# Substitutions at the interface of a minibinder

The target is a DNA breaking-rejoining protein from Hyphomicrobiales, or possibly one domain of it: MKRSMSRAAVCVLLAWLPSAAGAQKTQTVRFPAGPTGTTIEASVTGDSYADYKLAVRSGQVMRVTLDPETVYFNILPPGSEGEAIFIGSMEGGSFSGTLSMDGIYTIRVYQMGAAADEGRTRGFTIDVGVK

The starting binder has 67 residues: MSDRERRALRLLRQVMRDMGVSPRDARRIERHFIRHKLGAGVAGLPDEEAKAFLRRLVRAYLAADNQ

Backbone model:
Amino acid sequence: MKRSMSRAAVCVLLAWLPSAAGAQKTQTVRFPAGPTGTTIEASVTGDSYADYKLAVRSGQVMRVTLDPETVYFNILPPGSEGEAIFIGSMEGGSFSGTLSMDGIYTIRVYQMGAAADEGRTRGFTIDVGVK
Amino acid sequence: MSDRERRALRLLRQVMRDMGVSPRDARRIERHFIRHKLGAGVAGLPDEEAKAFLRRLVRAYLAADNQ
Repeated sequence: MKRSMSRAAVCVLLAWLPSAAGAQKTQTVRFPAGPTGTTIEASVTGDSYADYKLAVRSGQVMRVTLDPETVYFNILPPGSEGEAIFIGSMEGGSFSGTLSMDGIYTIRVYQMGAAADEGRTRGFTIDVGVK
Repeated sequence: MSDRERRALRLLRQVMRDMGVSPRDARRIERHFIRHKLGAGVAGLPDEEAKAFLRRLVRAYLAADNQ
């Protein structure tokens, strides 16, 4: 993977095939310079979760929106194994904020309640931008 | 399991008892809480602030359960 600092958009996807119930998938998302974002269509099943990792510099503003409202996301700062700066099930389906740390942030997408317990699969669209 | 995680689970169970959450729902909420390591969100908070956060989390879970 290679990227020019001034103009290149590069998405690096790190896919991890789930091997059992509760498995997770991890993808790396990179953004071009400026306010450009990326949109990802995917799905989540049961009580598994999908992680989208983004390299960020302190002071950048991240924007995340997720649809439908029955799928949730949390934002984990660098180094977190679960601690979140945004908990979507409590705070809603959109985030916009200045990030305070350099490093890899994780957007963790999940279901909860009956959908998770019953093993349902839900599609979602997530739109992520960093400027 | 760390002392911080153990404390978080103790407070969560107290909150769920106080709210009258059924034993079945309490087990489901606890599993979700552990799986997503939500206990980290109350680390360093005084007990009453931690319980307030945990009440919001329980309410959010139960609201999602009706979808």

On the target, the site combines aromatic and aliphatic side chains (Tyr49, Tyr72, Ile87, Met90, Tyr110, Met112) with acidic ones (Asp47, Glu81, Glu83, Asp117). The binder meets it mainly through helices 2, 3 and 4.

All structures and binding effects here are computed and would need experimental confirmation. Residues belong to the binder unless marked as the target's, and the starting design is the current lead until a variant replaces it.

## Trial 1

Ala40Arg + Leu57Phe alters a helix 3 alanine resting on target Glu83 and a helix 4 leucine grazing target Met90. The pair weakens predicted affinity and is dropped. Arg40 trades its contact for a salt bridge to target Glu81, Phe57 adds nothing, and Ala64 leaves target Tyr72. The bridge apparently fails to repay these losses.

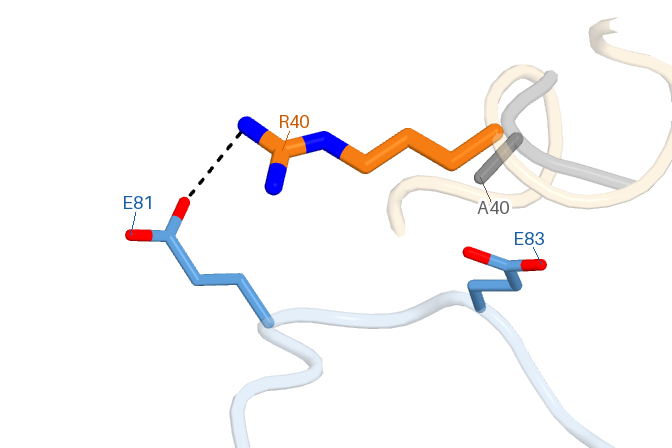
Ala40Arg near target Glu81 and Glu83, with the old side chain gray, the new one orange and target residues blue. Each close-up shows one of several predicted models, with close polar atoms joined by dashes; the discussion ignores those that don't recur across predictions.

## Trial 2

Arg31Lys + Ala64Met changes an arginine paired with target Asp117 and an alanine against target Tyr72 and Met112. The model reports greatly impaired binding. Lys31 bridges target Asp47 and Asp117, and Met64 keeps its neighbors, but Gln67 leaves target Thr70. Bulk at position 64 may be responsible, though neither substitution is isolated.

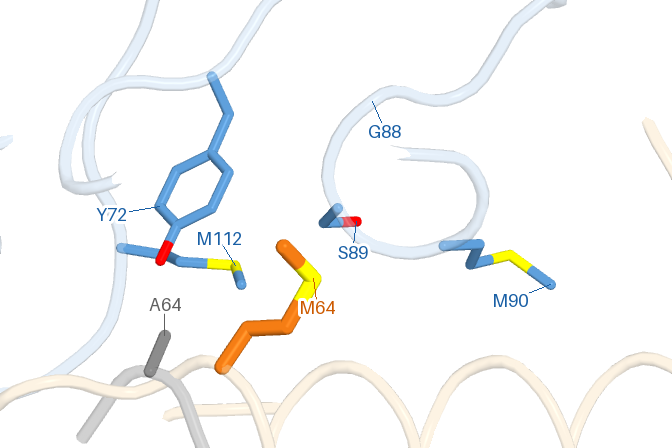
Ala64Met near target Tyr72 and Met112.

## Trial 3

Ala60Asn + Ala64Trp enlarges helix 4 alanines, the first touching target Ser89, the second target Tyr72 and Met112. Next to the current lead, the variant is predicted to bind far worse. Asn60 hydrogen-bonds to the target Ser89 backbone and Trp64 retains its partners, yet Gln67 again leaves target Thr70. This helix face may need small side chains.

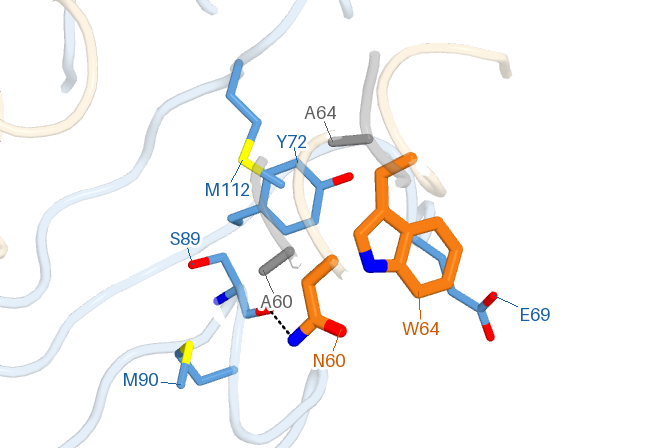
Ala60Asn + Ala64Trp near target Tyr72, Ser89 and Met112.

## Trial 4

Leu57Phe alone replaces the leucine grazing target Met90. The modelled interaction keeps roughly the strength of the current lead, which stays. Phe57 settles against that methionine, perhaps offset by Arg35 and His36 loosening from target Asp47 and Tyr49. This suggests that Ala40Arg drives the loss in trial 1.

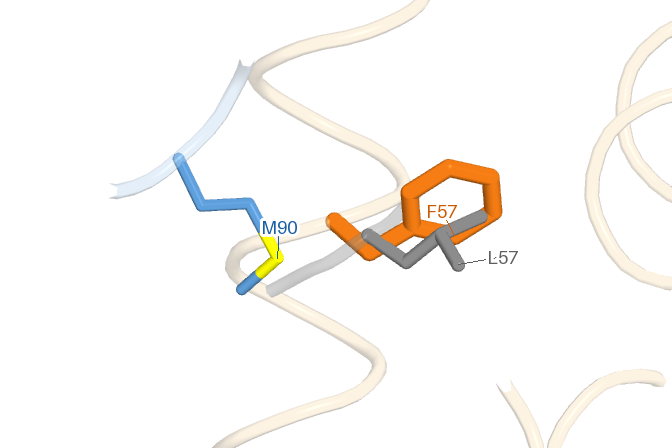
Leu57Phe beside target Met90.

## Trial 5

Met16Phe + Tyr61Trp changes a helix 1 residue without steady target contact and a tyrosine lying on target Met112 and Gly113. In this variant, computed binding is stronger, and it becomes the current lead. Trp61 keeps the same partners, while Phe16 stays off the interface. The broader indole may cover this patch better, but Phe16 could contribute indirectly.

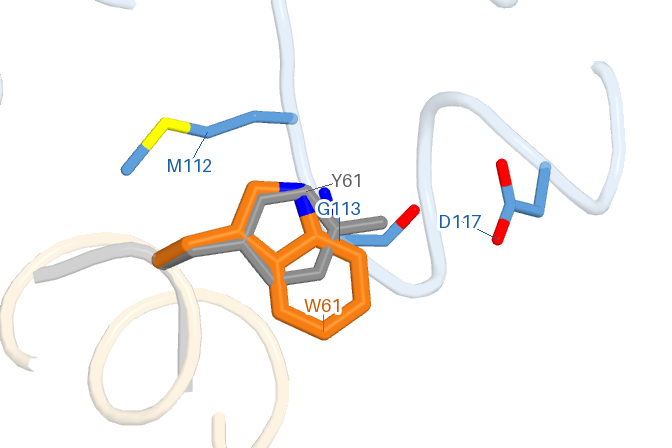
Tyr61Trp near target Met112, Gly113 and Asp117.

## Trial 6

His36Met + Asn66Arg replaces a helix 2 histidine touching target Tyr49 and Tyr110 and an asparagine with no lasting contact. Swapped into the current lead, the pair boosts predicted binding and is kept. Met36 lies against target Arg108 and Tyr110, while Arg66 remains unengaged. A flexible, nonpolar chain plausibly suits this surface, although the credit cannot be divided.

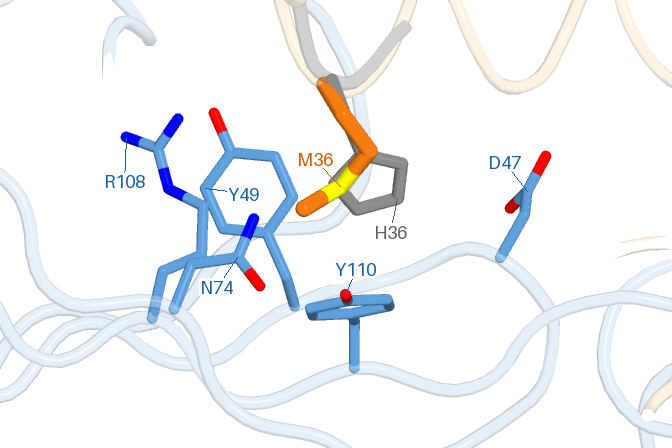
His36Met near target Tyr49, Arg108 and Tyr110.

## Trial 7

Arg28Asn + Leu38Asp changes an arginine salt-bridged to target Asp117 and a leucine brushing target Asn74 and Gly82. The pair weakens predicted affinity. Asn28 offers a hydrogen bond in place of the bridge, Asp38 makes no steady contact, and Asp65 comes near target Asp117. Poorer charge complementarity is a likely cost.

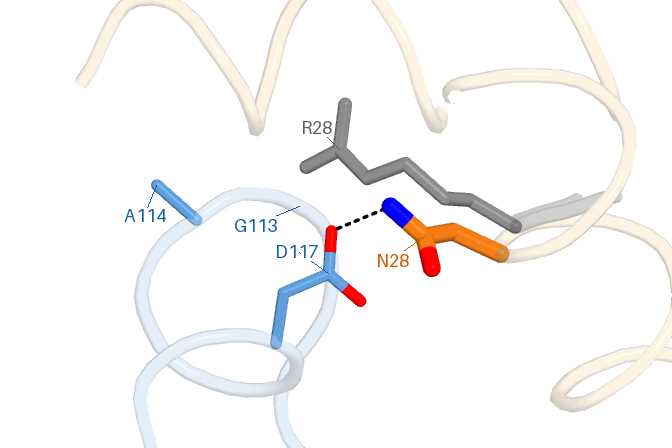
Arg28Asn near target Ala114 and Asp117.

## Trial 8

Arg56Met + Ala64Gln alters an arginine resting on target Met90 and the alanine at target Tyr72 and Met112. The model gives sharply impaired binding. Both positions keep their partners, and Gln64 even hydrogen-bonds to target Tyr72, but Ala60 shifts from target Ser89 to Met90. A larger residue 64 may again disturb the seating of helix 4.

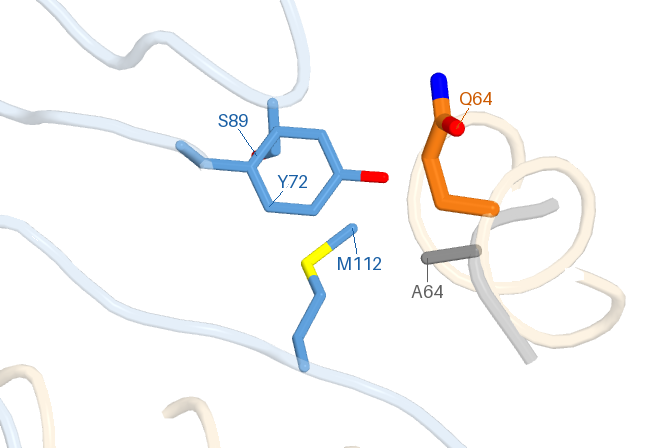
Ala64Gln near target Tyr72, Ser89 and Met112.

## Trial 9

Phe53Glu + Arg56Ser replaces a ring covering target Ile87 and Met90 and the arginine beside that methionine. The variant is predicted to bind about as well as the current lead, and is not adopted. Both new residues only skim the target. Leu57 now reaches target Ile87, which may compensate.

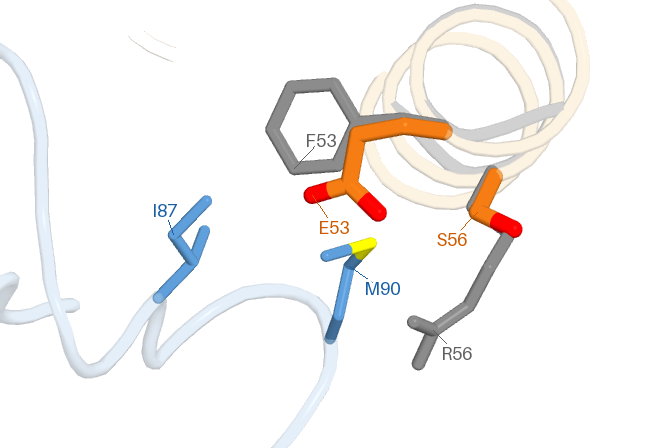
Phe53Glu + Arg56Ser near target Ile87 and Met90.

## Trial 10

Arg28Glu reverses the charge of a salt-bridge partner of target Asp117. The modelled interaction loses much strength against the current lead. Glu28 sits close to that aspartate, and Ala64 leaves target Tyr72. Repulsion replacing attraction is the likely cause, consistent with the smaller loss in the variant carrying neutral Asn28.

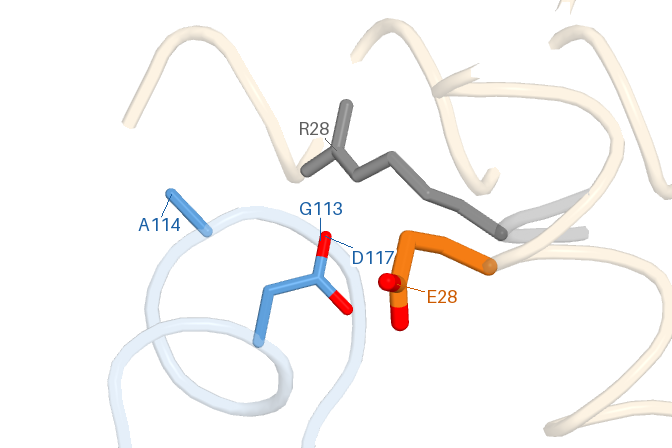
Arg28Glu near target Ala114 and Asp117.

## Trial 11

Arg35Val + Met36Val changes an arginine hydrogen-bonded to the target Asp47 backbone and the methionine on target Arg108 and Tyr110. In this variant, computed binding is much weaker than in the current lead. Val35 loses the hydrogen bond, Val36 scarcely reaches the surface, and His32 leaves target Tyr110. Valine may be too short at position 36, and it also suits helices poorly.

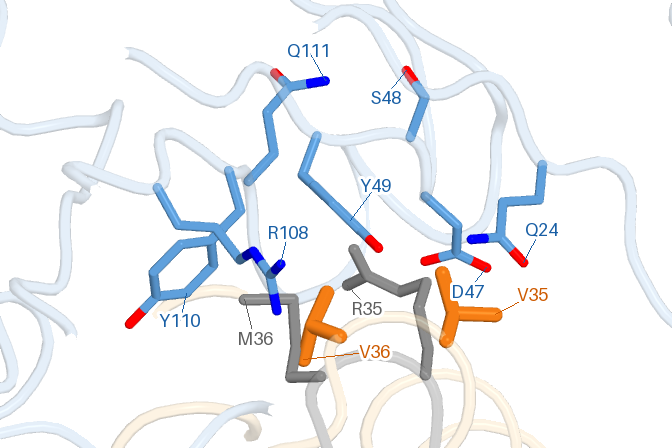
Arg35Val + Met36Val near target Asp47, Tyr49, Arg108 and Tyr110.

## Trial 12

Arg31Gln + Asp65Asn neutralizes an arginine paired with target Asp117 and an aspartate that touches target Gly113 and hydrogen-bonds to the target Ala114 backbone. Placed in the current lead, the pair impairs predicted binding. Asn65 preserves its contacts, whereas Gln31 disengages, so the lost salt bridge is the likelier cause.

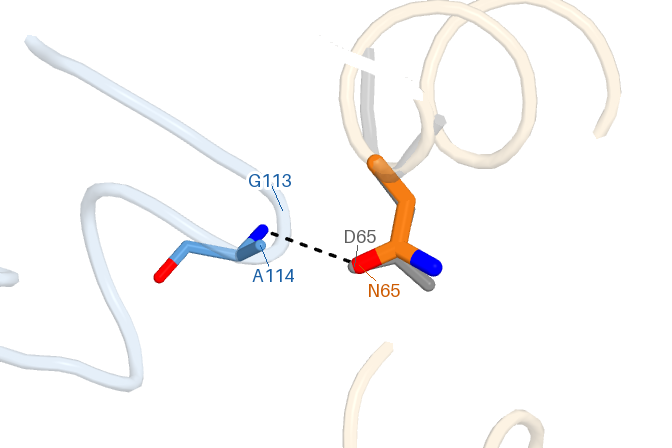
Asp65Asn near target Gly113 and Ala114.

## Trial 13

Lys37Glu + Arg56Asn alters a loop lysine against target Glu81 and the arginine on target Met90. The pair lowers predicted affinity. Asn56 maintains its contact, but Glu37 puts a carboxylate beside target Glu81, suggesting that repulsion is responsible.

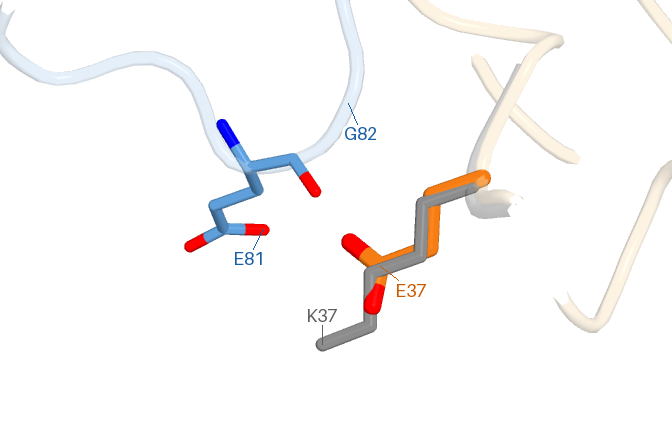
Lys37Glu near target Glu81 and Gly82.

## Trial 14

Phe53Ala replaces the ring on target Ile87 and Met90 with a small side chain. The model reports severely impaired binding. Ala53 merely brushes target Met90, so lost hydrophobic contact probably matters. Glu53 is tolerated in trial 9, however, perhaps because Leu57 reaches target Ile87 there, a contact not gained here.

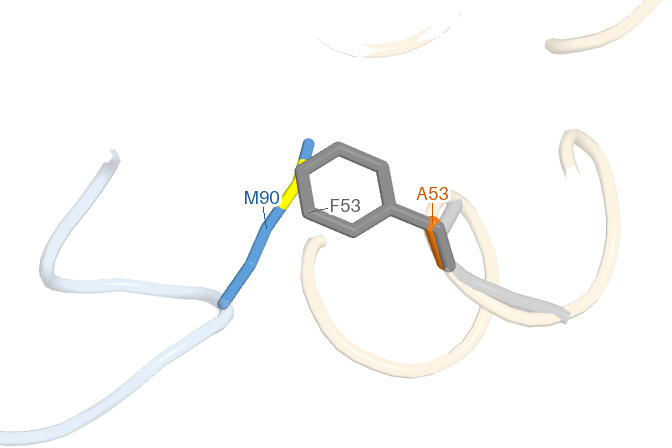
Phe53Ala beside target Met90, with the old binder laid onto the new pose.

## Trial 15

Ala60Pro + Asp65Leu changes the alanine on target Ser89 and the aspartate bonded to the target Ala114 backbone. Next to the current lead, the variant is expected to bind far worse. Pro60 keeps its contact, but Leu65 loses the hydrogen bond, and Arg31, His32 and Ala64 all lose interactions. The missing bond and distortion of helix 4 by proline are both plausible causes.

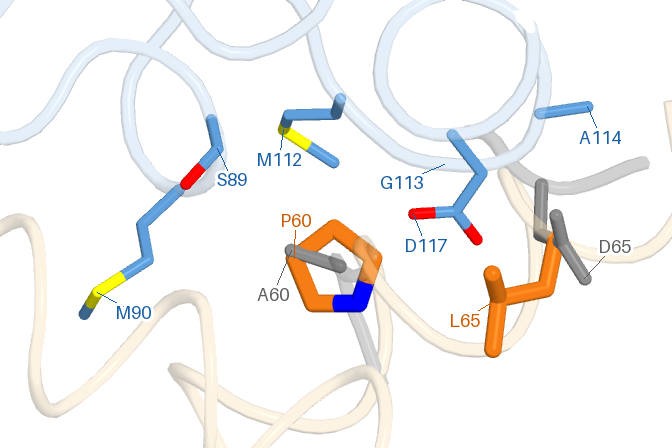
Ala60Pro + Asp65Leu near target Ser89, Gly113 and Ala114.

## Trial 16

Gly41Gln adds a side chain where helix 3 only grazes target Glu83. The modelled interaction gains strength, and the variant becomes the current lead. Gln41 lies against target Glu83, Ala84 and Ile87 and hydrogen-bonds to the target Ala84 backbone. Glutamine seems to fill unused space while its amide finds a polar partner.

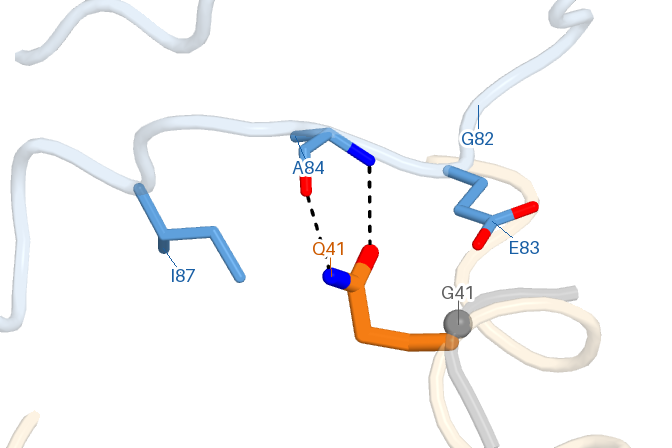
Gly41Gln near target Glu83, Ala84 and Ile87.

## Trial 17

Arg35Val + Asp65Glu replaces residues hydrogen-bonded to the target backbone at Asp47 and Ala114, respectively. In this variant, computed binding is weaker than in the current lead. Val35 loses its bond and meets target Tyr49, while Glu65 keeps its bond but leaves target Gly113. Either change could outweigh the contacts gained elsewhere.

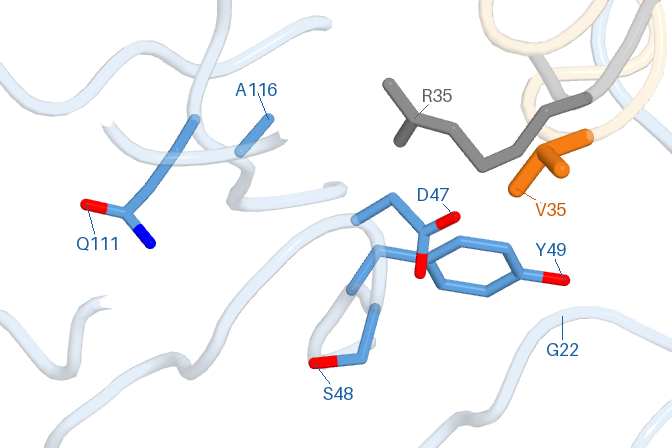
Arg35Val near target Asp47 and Tyr49.

## Trial 18

Arg35Leu + Ala40Gly changes the arginine bonded to target Asp47 and the alanine on target Glu83. Swapped into the current lead, the pair leaves predicted binding about the same and is not kept. Leu35 touches target Asp47 without a hydrogen bond, and Gly40 nearly loses contact. New salt bridges, from Arg4 to target Glu83 and from a redirected Arg31 to target Asp47, may compensate. The Arg35 bond thus appears dispensable.

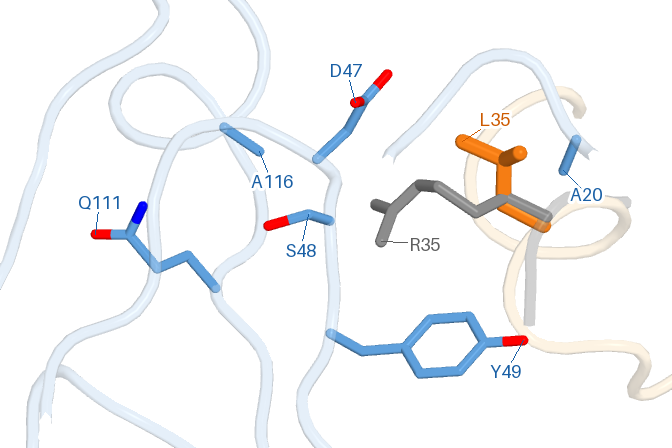
Arg35Leu near target Asp47 and Tyr49.

## What the target wants

The best design comes from trial 16 and carries Met16Phe + His36Met + Gly41Gln + Tyr61Trp + Asn66Arg. It is predicted to bind far better than the start, with a confidently modelled interface.

Its sequence is: MSDRERRALRLLRQVFRDMGVSPRDARRIERHFIRMKLGAQVAGLPDEEAKAFLRRLVRAWLAADRQ

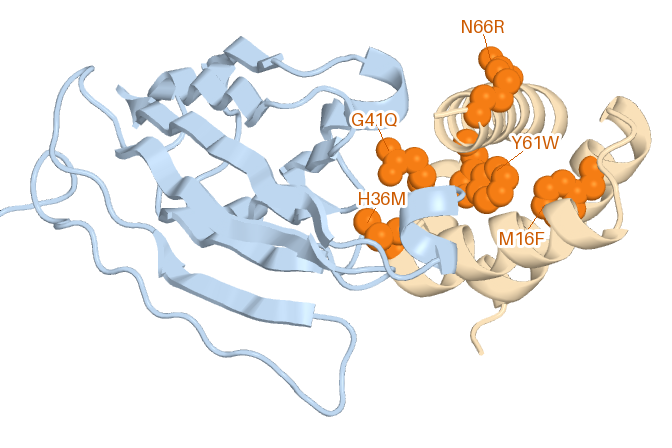
The final complex, with the target pale blue, the binder pale orange and side chains that differ from the start as orange spheres.

The predictions favor positive charge facing the target's acids: Arg28 and Arg31 at target Asp117, and probably Lys37 at target Glu81. They favor substantial nonpolar side chains on the hydrophobic patches, with Phe53 over target Ile87 and Met90. Met36 at target Tyr110 and Trp61 at target Met112 fit this pattern, though each arrives with a second substitution. Polar groups that reach the target backbone also appear useful, as with Gln41 at target Ala84 and Asp65 at target Ala114.

Positions 60 and especially 64 seem best left as alanine, since every variant that enlarges them is predicted to bind far worse, even when it adds hydrogen bonds. The predictions also argue against glutamate at 28 and alanine at 53 and, from paired substitutions only, against glutamate at 37, valine at 35 or 36, arginine at 40 and proline within helix 4.